Engineer: The target is the transcriptional regulator MraZ from Acetobacteraceae: MTQFLGTHKGKLDKKGRISVPAQFRAVLEALGTADIVLFPSFRHPCIEAWPAPAFAALSAGHTRLDVFSDASDNLAAALFATAHPARPDGEGRLVLPEDLVAEAGLSEAVSFIGANQCFQIWDTERALAHIRDARARARDFRLTLPSPGRSDGEAR
The starting nanobody is: QVQLQESGGGLVQAGGSLRLSCTASGRTDEIAVMGWFRQAPGKDREFVAAINWITGYTDNAGSVKGRFTISRDNAKNTVYLQMNSLKPEDTAVYYCAASTNYLLGVREAYPYWGQGTQVTVSS

Computed backbone of the complex, before any changes:
């Protein structure tokens, strides 16, 4: 499996370490990498955790959008300045930088939310509230996924 | 859709203190960050301090470290900037800013701005 799926509870110890869920370690292994990039989410009070190849693809797409835009350059600089390369140890533990823990407001109880190509590390109470709110909004807007097997751009 | 009202600016002697306030109104439920920027004559607007509205995490520019403290009162939708040990170099128009994104020190990430309040520090 090459997608990060589901919500998993965990703990942040006093040394700033978390255990990456076994399901997510299996995804990293299937992707052929142990390297992760951590950064503070721009959209949520959480830590983003991206496999290094996925982060490279994300950042390459950003830098191609408008290389002459001051706003694009400043946002790209902010992302790279806050990004922390990391790798789970042999026991699957990851050390979270103290500033990221503080910025995301993490305490002892943390949760890992799969977000397809990446996962997020949240305070558990905020994660539960976020998931409930997201499910409520999806019902209100009747969201659907694209049909499998149909090519984008519909042959022309 | 967010309006910001600053107060507390003025004239102060070097070494003195001021406290700036900024109250947000309108659609405040989506505010993720509030902060302060300043602009001296002939200079670009520069970051001073910001606070994550949800977690309380703060970030300060190096030029004001140890002297300025940002804080919040979520019940009043108000952010404060306590400015101590003021220097003539701190003379500027101070702007309150708010964002729905969690980018604390990036000016371009702030869509909402106050009108600004003048702080003048005399020798």
């Amino acid at each position: 499996m090459t997608q990060f799926l589901g919500t998993h509870k965990g703990k942040l110890d006093k040394k700033g370490r978390i255990s990456v869920p076994a399901q997510f370690r299996a995804v990293l292994e299937a992707l052929g990498t142990a390297d992760i990039v951590l950064f503070p989410s721009f959209r949520h009070p959480c830590i983003e955790a991206w496999p290094a190849p996925a982060f490279a693809a994300l950042s390459a797409g950003h830098t191609r959008l408008d290389v002459f835009s001051d706003a694009s350059d400043n946002l790209a600089a902010a992302l790279f300045a806050t990004a922390h390369p990391a790798r789970p140890d042999g026991e699957g533990r990851l050390v979270l930088p103290e500033d990221l823990v503080a910025e995301a407001g993490l305490s002892e109880a943390v949760s890992f939310i799969g977000a397809n190509q990446c996962f997020q590390i949240w305070d558990t109470e905020r994660a539960l509230a976020h998931i409930r709110d997201a499910r409520a909004r999806a019902r209100d807007f009747r969201l659907t996924l694209p049909s499998p097997g149909r090519s984008d751009g519909e042959a022309r | 859709q967010v309006q910001l009202q600053e107060s507390g600016g003025g004239l102060v002697q070097a070494g003195g203190s001021l406290r700036l306030s900024c109250t947000a109104s309108g659609r405040t439920d989506e505010i993720a960050v509030m902060g302060w920027f300043r602009q001296a004559p002939g200079k670009d607007r520069e970051f001073v301090a910001a606070i994550n509205w949800i977690t309380g995490y703060t970030d300060n520019a190096g030029s004001v470290k140890g002297r300025f403290t940002i804080s919040r009162d979520n019940a009043k939708n108000t952010v404060y900037l306590q400015m101590n040990s003021l220097k003539p170099e701190d003379t500027a128009v101070y702007y309150c800013a708010a964002s729905t994104n969690y980018l604390l020190g990036v000016r371009e990430a702030y869509p909402y701005w106050g009108q600004g309040t003048q702080v003048t520090v005399s020798s």

Analyst: All structures and binding effects here come from computation, not measurement.

Engineer: Numbering each chain sequentially, the first round pairs N52H in CDR2 with L103W in CDR3. Asn52 grazes target Glu103, and Leu103 rests on target Phe42. Is affinity likely to rise or fall?

Analyst: Likely to fall sharply. No reliable binding pose emerges. Either larger side chain could crowd the interface, but neither can be blamed individually.

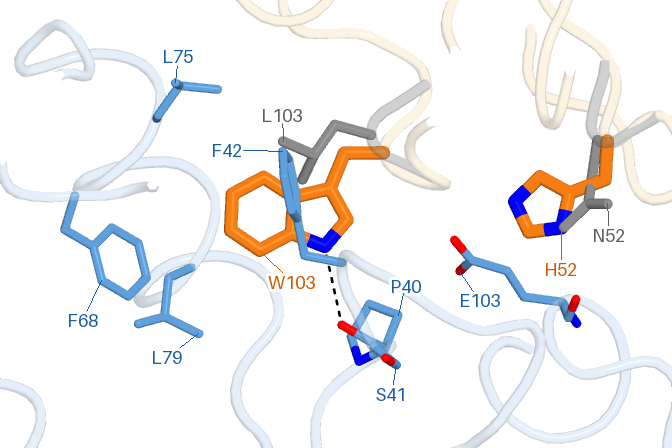
L103W and N52H near target Phe42 and Glu103, with old side chains gray, new ones orange and target residues blue. Each close-up shows one of several predicted models, with close polar atoms joined by dashes; only those that persist from model to model count as bonds in the text.

Engineer: In CDR3, Glu108 touches target Ala71 and hydrogen-bonds to target Asn74. With only E108D, would binding stay the same?

Analyst: No, it is predicted to weaken. Asp108 keeps the hydrogen bond but loses the packing against both residues, probably because it is shorter.

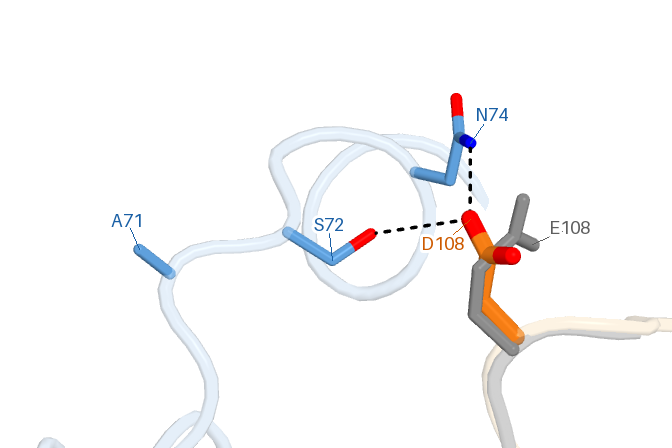
E108D beside target Ala71 and Asn74.

Engineer: How does E108N, replacing the same glutamate near target Asn74, affect the favourability of binding?

Analyst: It drops steeply in the prediction, with no dependable pose. Asparagine is about aspartate's size but neutral, so charge may matter here as well as reach.

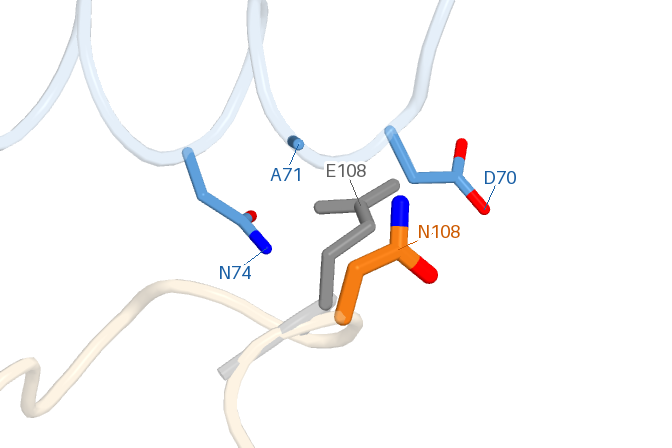
E108N beside target Asp70, Ala71 and Asn74.

Engineer: Thr55 in CDR2 hydrogen-bonds to the backbone of target Glu103 and nestles against target Ala104 and Gly105. Would T55D make the complex more or less stable?

Analyst: Much less stable, as modelled, and its placement becomes uncertain. Aspartate lacks threonine's hydroxyl donor and would bring negative charge near a backbone carbonyl.

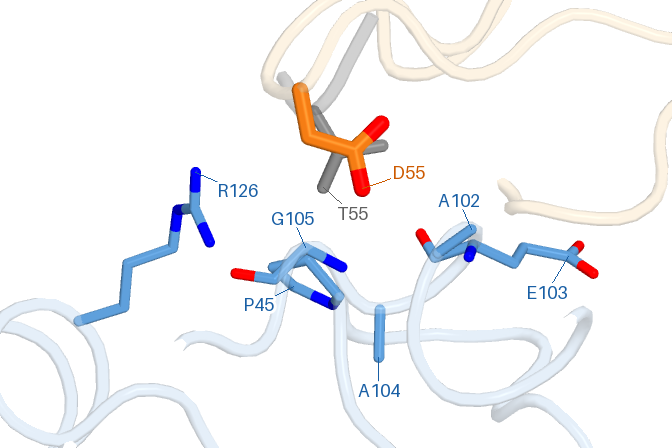
T55D laid onto the earlier design's pose, near target Glu103, Ala104 and Gly105.

Engineer: Next come Y102Q and L103F. Tyr102 in CDR3 lies along target Phe42, Arg43, His44 and Pro45, with a backbone-to-backbone hydrogen bond to Phe42, which Leu103 also touches. Does this variant lose affinity?

Analyst: Yes, the predicted loss is large, and no credible pose remains. Losing the ring at 102 could explain it, as could added bulk at 103.

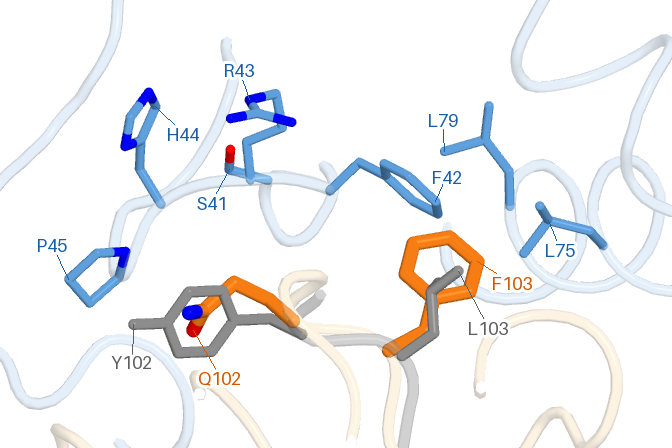
Y102Q and L103F by the target loop from Ser41 to Pro45.

Engineer: Leu104 in CDR3 only brushes target Glu103. What is the expected outcome of L104Y?

Analyst: Likely improved, so it becomes the current lead. Tyr104 lies against that glutamate and hydrogen-bonds to it, plausibly through a hydroxyl that leucine lacks. Binder Leu103 also picks up target Leu75, while binder Glu108 loses its packing on target Asn74.

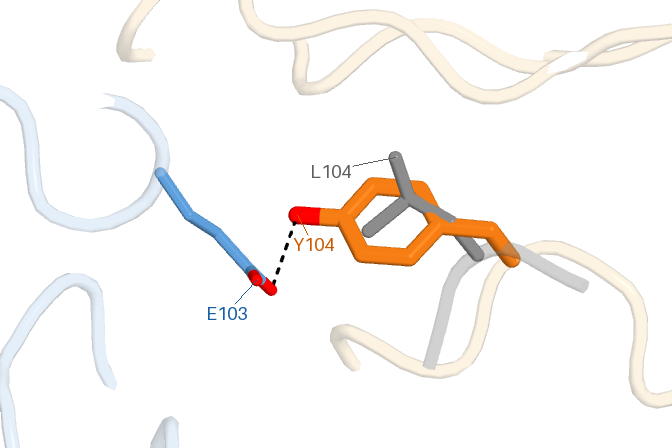
L104Y beside target Glu103.

Engineer: Leu103 now sits against target Phe42 and Leu75. Is L103R likely to gain or lose affinity?

Analyst: Likely to lose it. Arg103 touches the same residues without adding a hydrogen bond, so its charge may sit uncompensated among nonpolar groups.

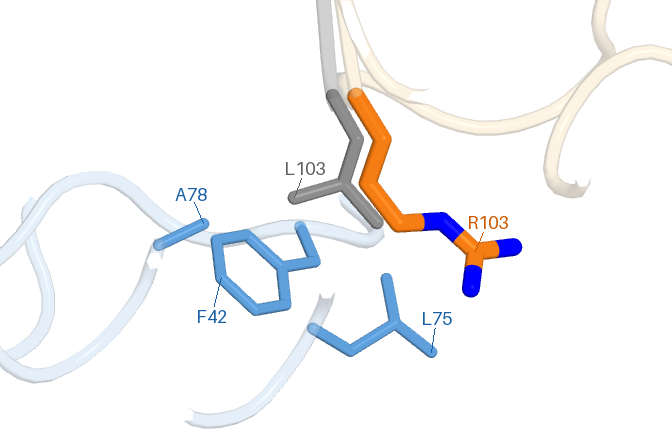
L103R near target Phe42, Leu75 and Ala78.

Engineer: Tyr102 covers the target's Phe42 loop, and Leu103 meets target Phe42 and Leu75. Would binding hold with Y102K and L103S together?

Analyst: No, it is predicted to decrease greatly. Lys102 keeps the backbone bond, adds hydrogen bonds to the backbone of target Ser41 and His44, and forms a salt bridge with target Glu103. But packing on target Arg43 through Pro45 disappears, and Ser103 scarcely reaches Leu75. The polar gains apparently cannot repay the lost packing.

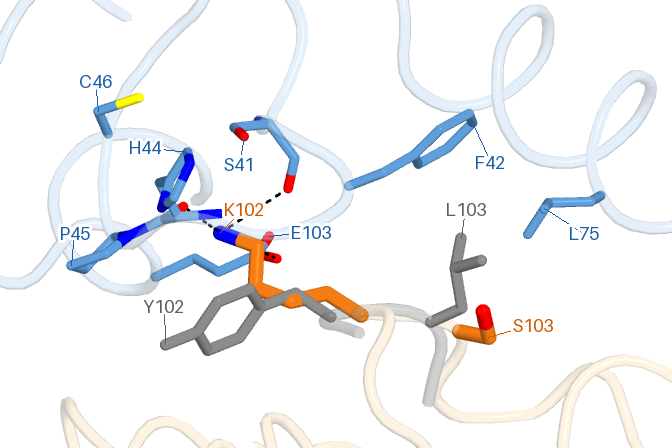
Y102K and L103S near target Ser41, Phe42, His44, Leu75 and Glu103.

Engineer: Asn101 in CDR3 skims target Phe42 and Arg43. What does N101I do to the favourability of binding?

Analyst: It goes up in the prediction, and Ile101 joins the current lead. It only grazes Phe42, so the contacts don't explain the gain.

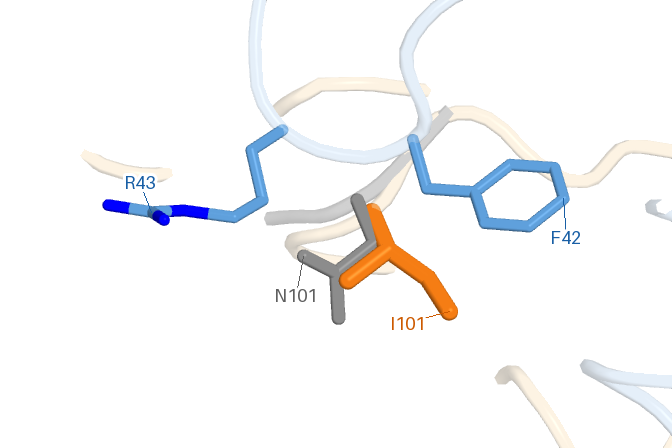
N101I near target Phe42 and Arg43.

Engineer: Asn52 makes only glancing contact with target Glu103. Would N52D leave the complex more or less stable?

Analyst: Far less stable, by prediction, with no trustworthy pose. The size hardly changes, so repulsion from that glutamate is a reasonable suspect.

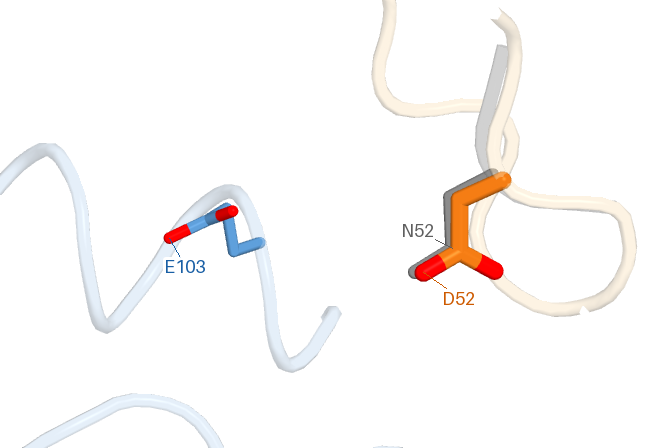
N52D near target Glu103.

Engineer: Tyr57 in CDR2 leans on target Ala102 and Glu103. Does Y57I lose affinity?

Analyst: Yes, a large loss is predicted, and the binder finds no convincing position. A short, branched side chain probably cannot cover this helix surface as a flat ring does.

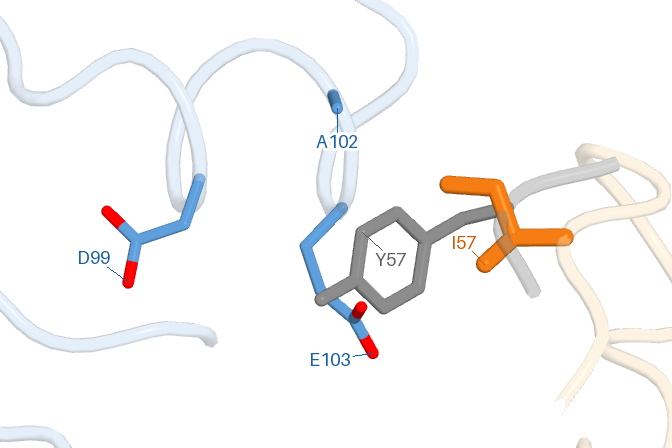
Y57I near target Asp99, Ala102 and Glu103.

Engineer: What is expected from Y102T alone, replacing the ring that spans target Phe42 to Pro45?

Analyst: Likely impaired binding. Thr102 retains the backbone bond and hydrogen-bonds to the backbone of target Ser41 and Phe42, but the packing is gone. That suggests the ring's coverage matters more than extra hydrogen bonds.

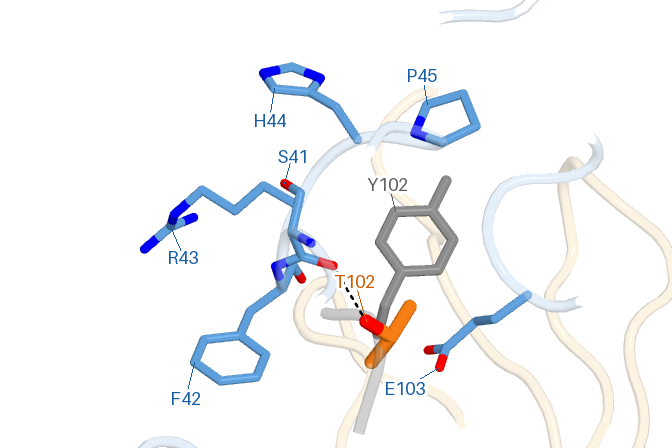
Y102T by target Ser41, Phe42, Arg43, His44 and Pro45.

Engineer: Now L103R comes with A109L in CDR3. In the current lead, Leu103 only lightly touches target Phe42 and Ala78, and Ala109 has no consistent contact. Is a gain or loss likely?

Analyst: A gain is likely, and both changes carry forward. Arg103 hydrogen-bonds to the backbone of target Pro40 and presses against Pro40, Phe42 and Ala78. Leu109 reaches target Leu75, and binder Ile101 settles on Phe42. Unlike before, arginine has a polar partner, perhaps because Leu109 or Ile101 alters how the loop sits.

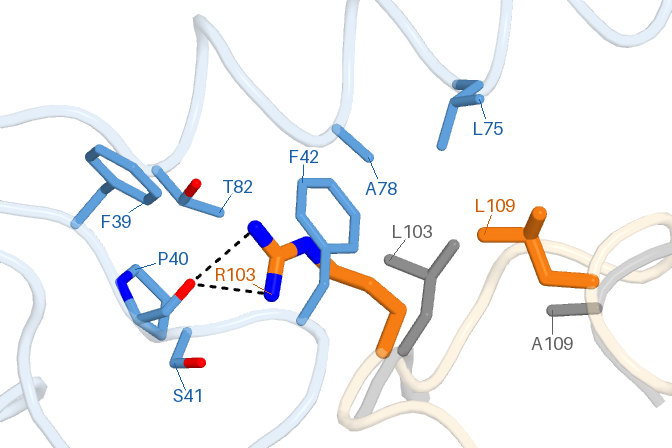
L103R and A109L near target Pro40, Phe42, Leu75 and Ala78.

Engineer: Arg103 now contacts target Pro40, Phe42 and Ala78. If reverting it with R103L were the only difference, would binding stay the same?

Analyst: No, predicted binding decreases. Leucine keeps Phe42 and Ala78 but loses Pro40. Binder Leu109 gains target Asn74, but Glu108 stops hydrogen-bonding to it and Ile101 slips off Phe42. So arginine itself appears to contribute in this setting.

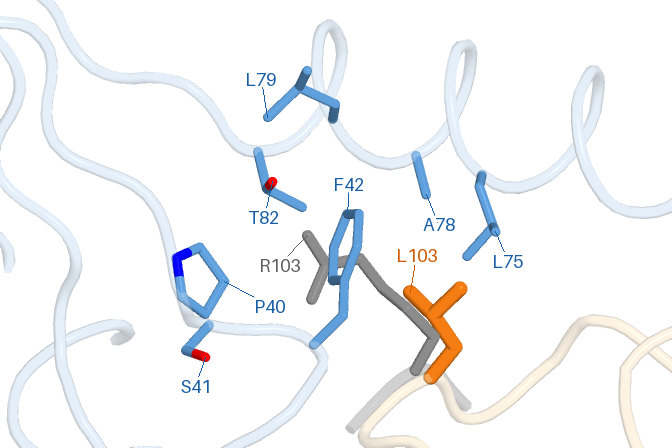
R103L near target Pro40, Phe42 and Ala78.

Engineer: Thr55 bonds to the backbone of target Glu103, beside Ala104 and Gly105. How does T55L affect the favourability of binding?

Analyst: The computed favourability falls a long way, leaving no reliable pose. Leucine, like aspartate, lacks the hydroxyl, suggesting this spot needs a small hydrogen-bond donor.

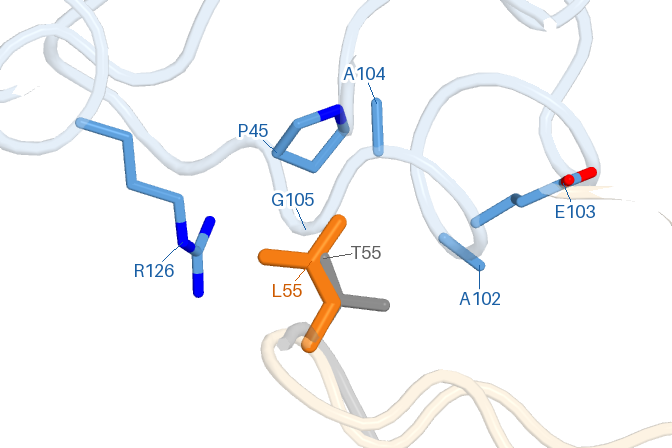
T55L laid onto the earlier design's pose, near target Glu103, Ala104 and Gly105.

Engineer: Ile54 in CDR2 touches target Pro45 and Arg126, while Arg103 contacts target Pro40, Phe42 and Ala78. With I54Q and R103Y, is the complex more or less stable?

Analyst: Much less stable, as modelled. Gln54 keeps only Pro45, and Tyr103 only Ala78. Binder Leu109 gains target Ala71 and Asn74, while Glu108 loses its hydrogen bond to Asn74. Either change might be responsible.

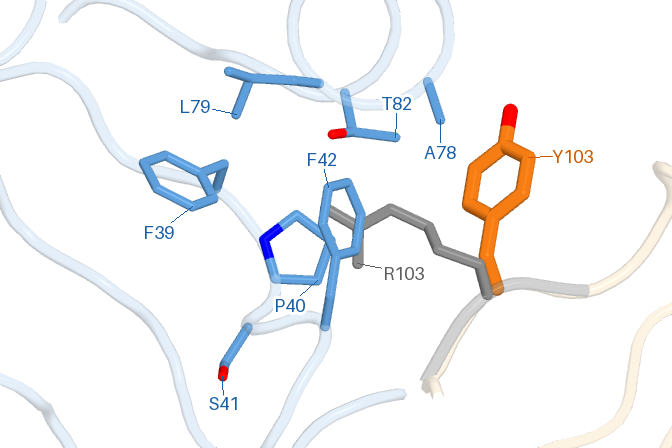
R103Y near target Pro40, Phe42 and Ala78.

Engineer: Does R103Y alone, replacing the arginine bonded to target Pro40, lose affinity?

Analyst: Yes, heavily, according to the prediction. Tyr103 again holds only target Ala78, and target Asn74 again trades Glu108's hydrogen bond for contact with Leu109. A rigid ring probably cannot follow arginine's path to Pro40. This change suffices for a large loss, leaving the effect of I54Q unknown.

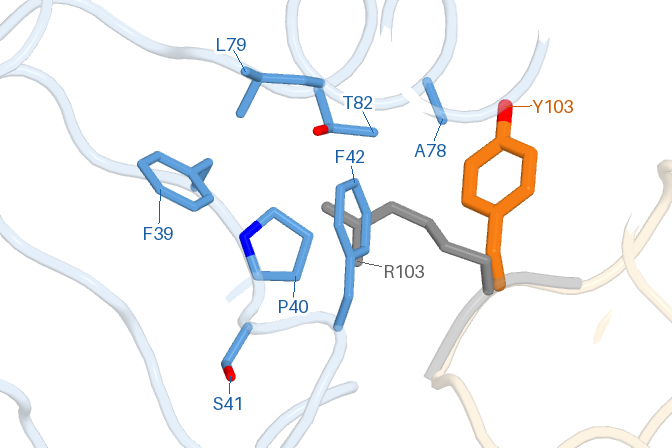
R103Y near target Pro40, Phe42, Ala78 and Thr82.

Engineer: Tyr102 covers target Phe42 to Pro45, and Val106 in CDR3 touches target Asn74. What is expected from Y102F with V106I?

Analyst: Likely improved binding, and both are kept. Phe102 preserves tyrosine's contacts, so the hydroxyl seems dispensable. Ile106 extends from Asn74 to target Ala77 and Ala78. That added packing may explain the gain, though neither change is isolated.

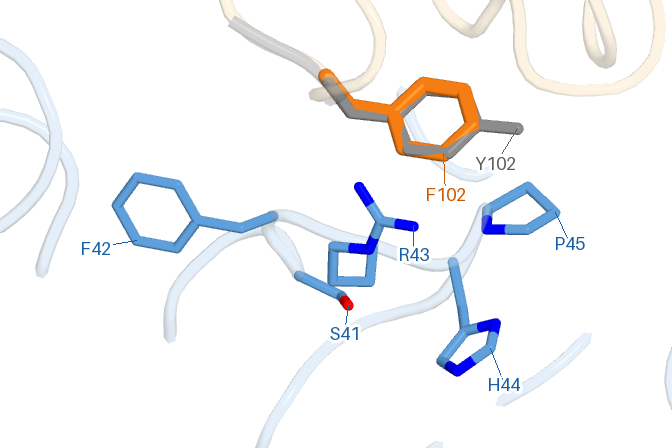
Y102F by target Phe42, Arg43, His44 and Pro45.

Engineer: Which design is best overall?

Analyst: The one carrying N101I, Y102F, L103R, L104Y, V106I and A109L. It is predicted to bind far better than the start, with a confidently modelled interface: QVQLQESGGGLVQAGGSLRLSCTASGRTDEIAVMGWFRQAPGKDREFVAAINWITGYTDNAGSVKGRFTISRDNAKNTVYLQMNSLKPEDTAVYYCAASTIFRYGIRELYPYWGQGTQVTVSS

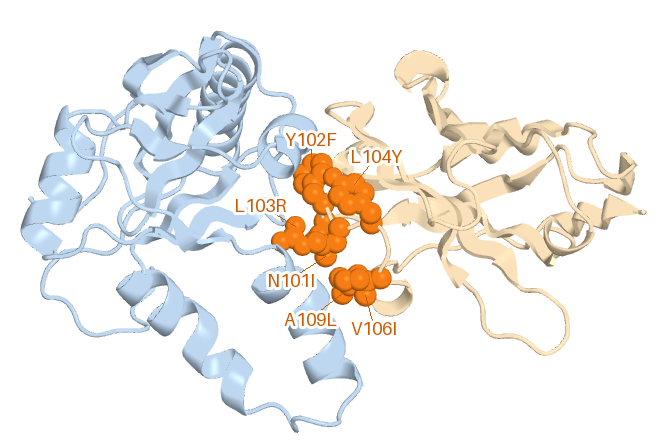
The final complex, with the target pale blue, the binder pale orange and side chains that differ from the start as orange spheres.

Engineer: What does this target want from a binder?

Analyst: Against the target's Phe42 loop, the predictions favor an aromatic ring at binder position 102, with nonpolar Ile101 alongside. They favor Arg103 when it can reach the backbone of target Pro40, as it does with Ile101 and Leu109 present. Along the target's Asn74 to Ala78 helix, they favor nonpolar packing from Ile106 and the length and charge of Glu108. Around target Glu103, they favor a small hydroxyl at binder 55, a ring at 57 and a hydrogen-bonding tyrosine at 104.

They disfavor acids at binder 52 or 55, leucine at 55, shorter side chains at 108, aromatic rings at 103, and trading the ring at 102 for polar contacts.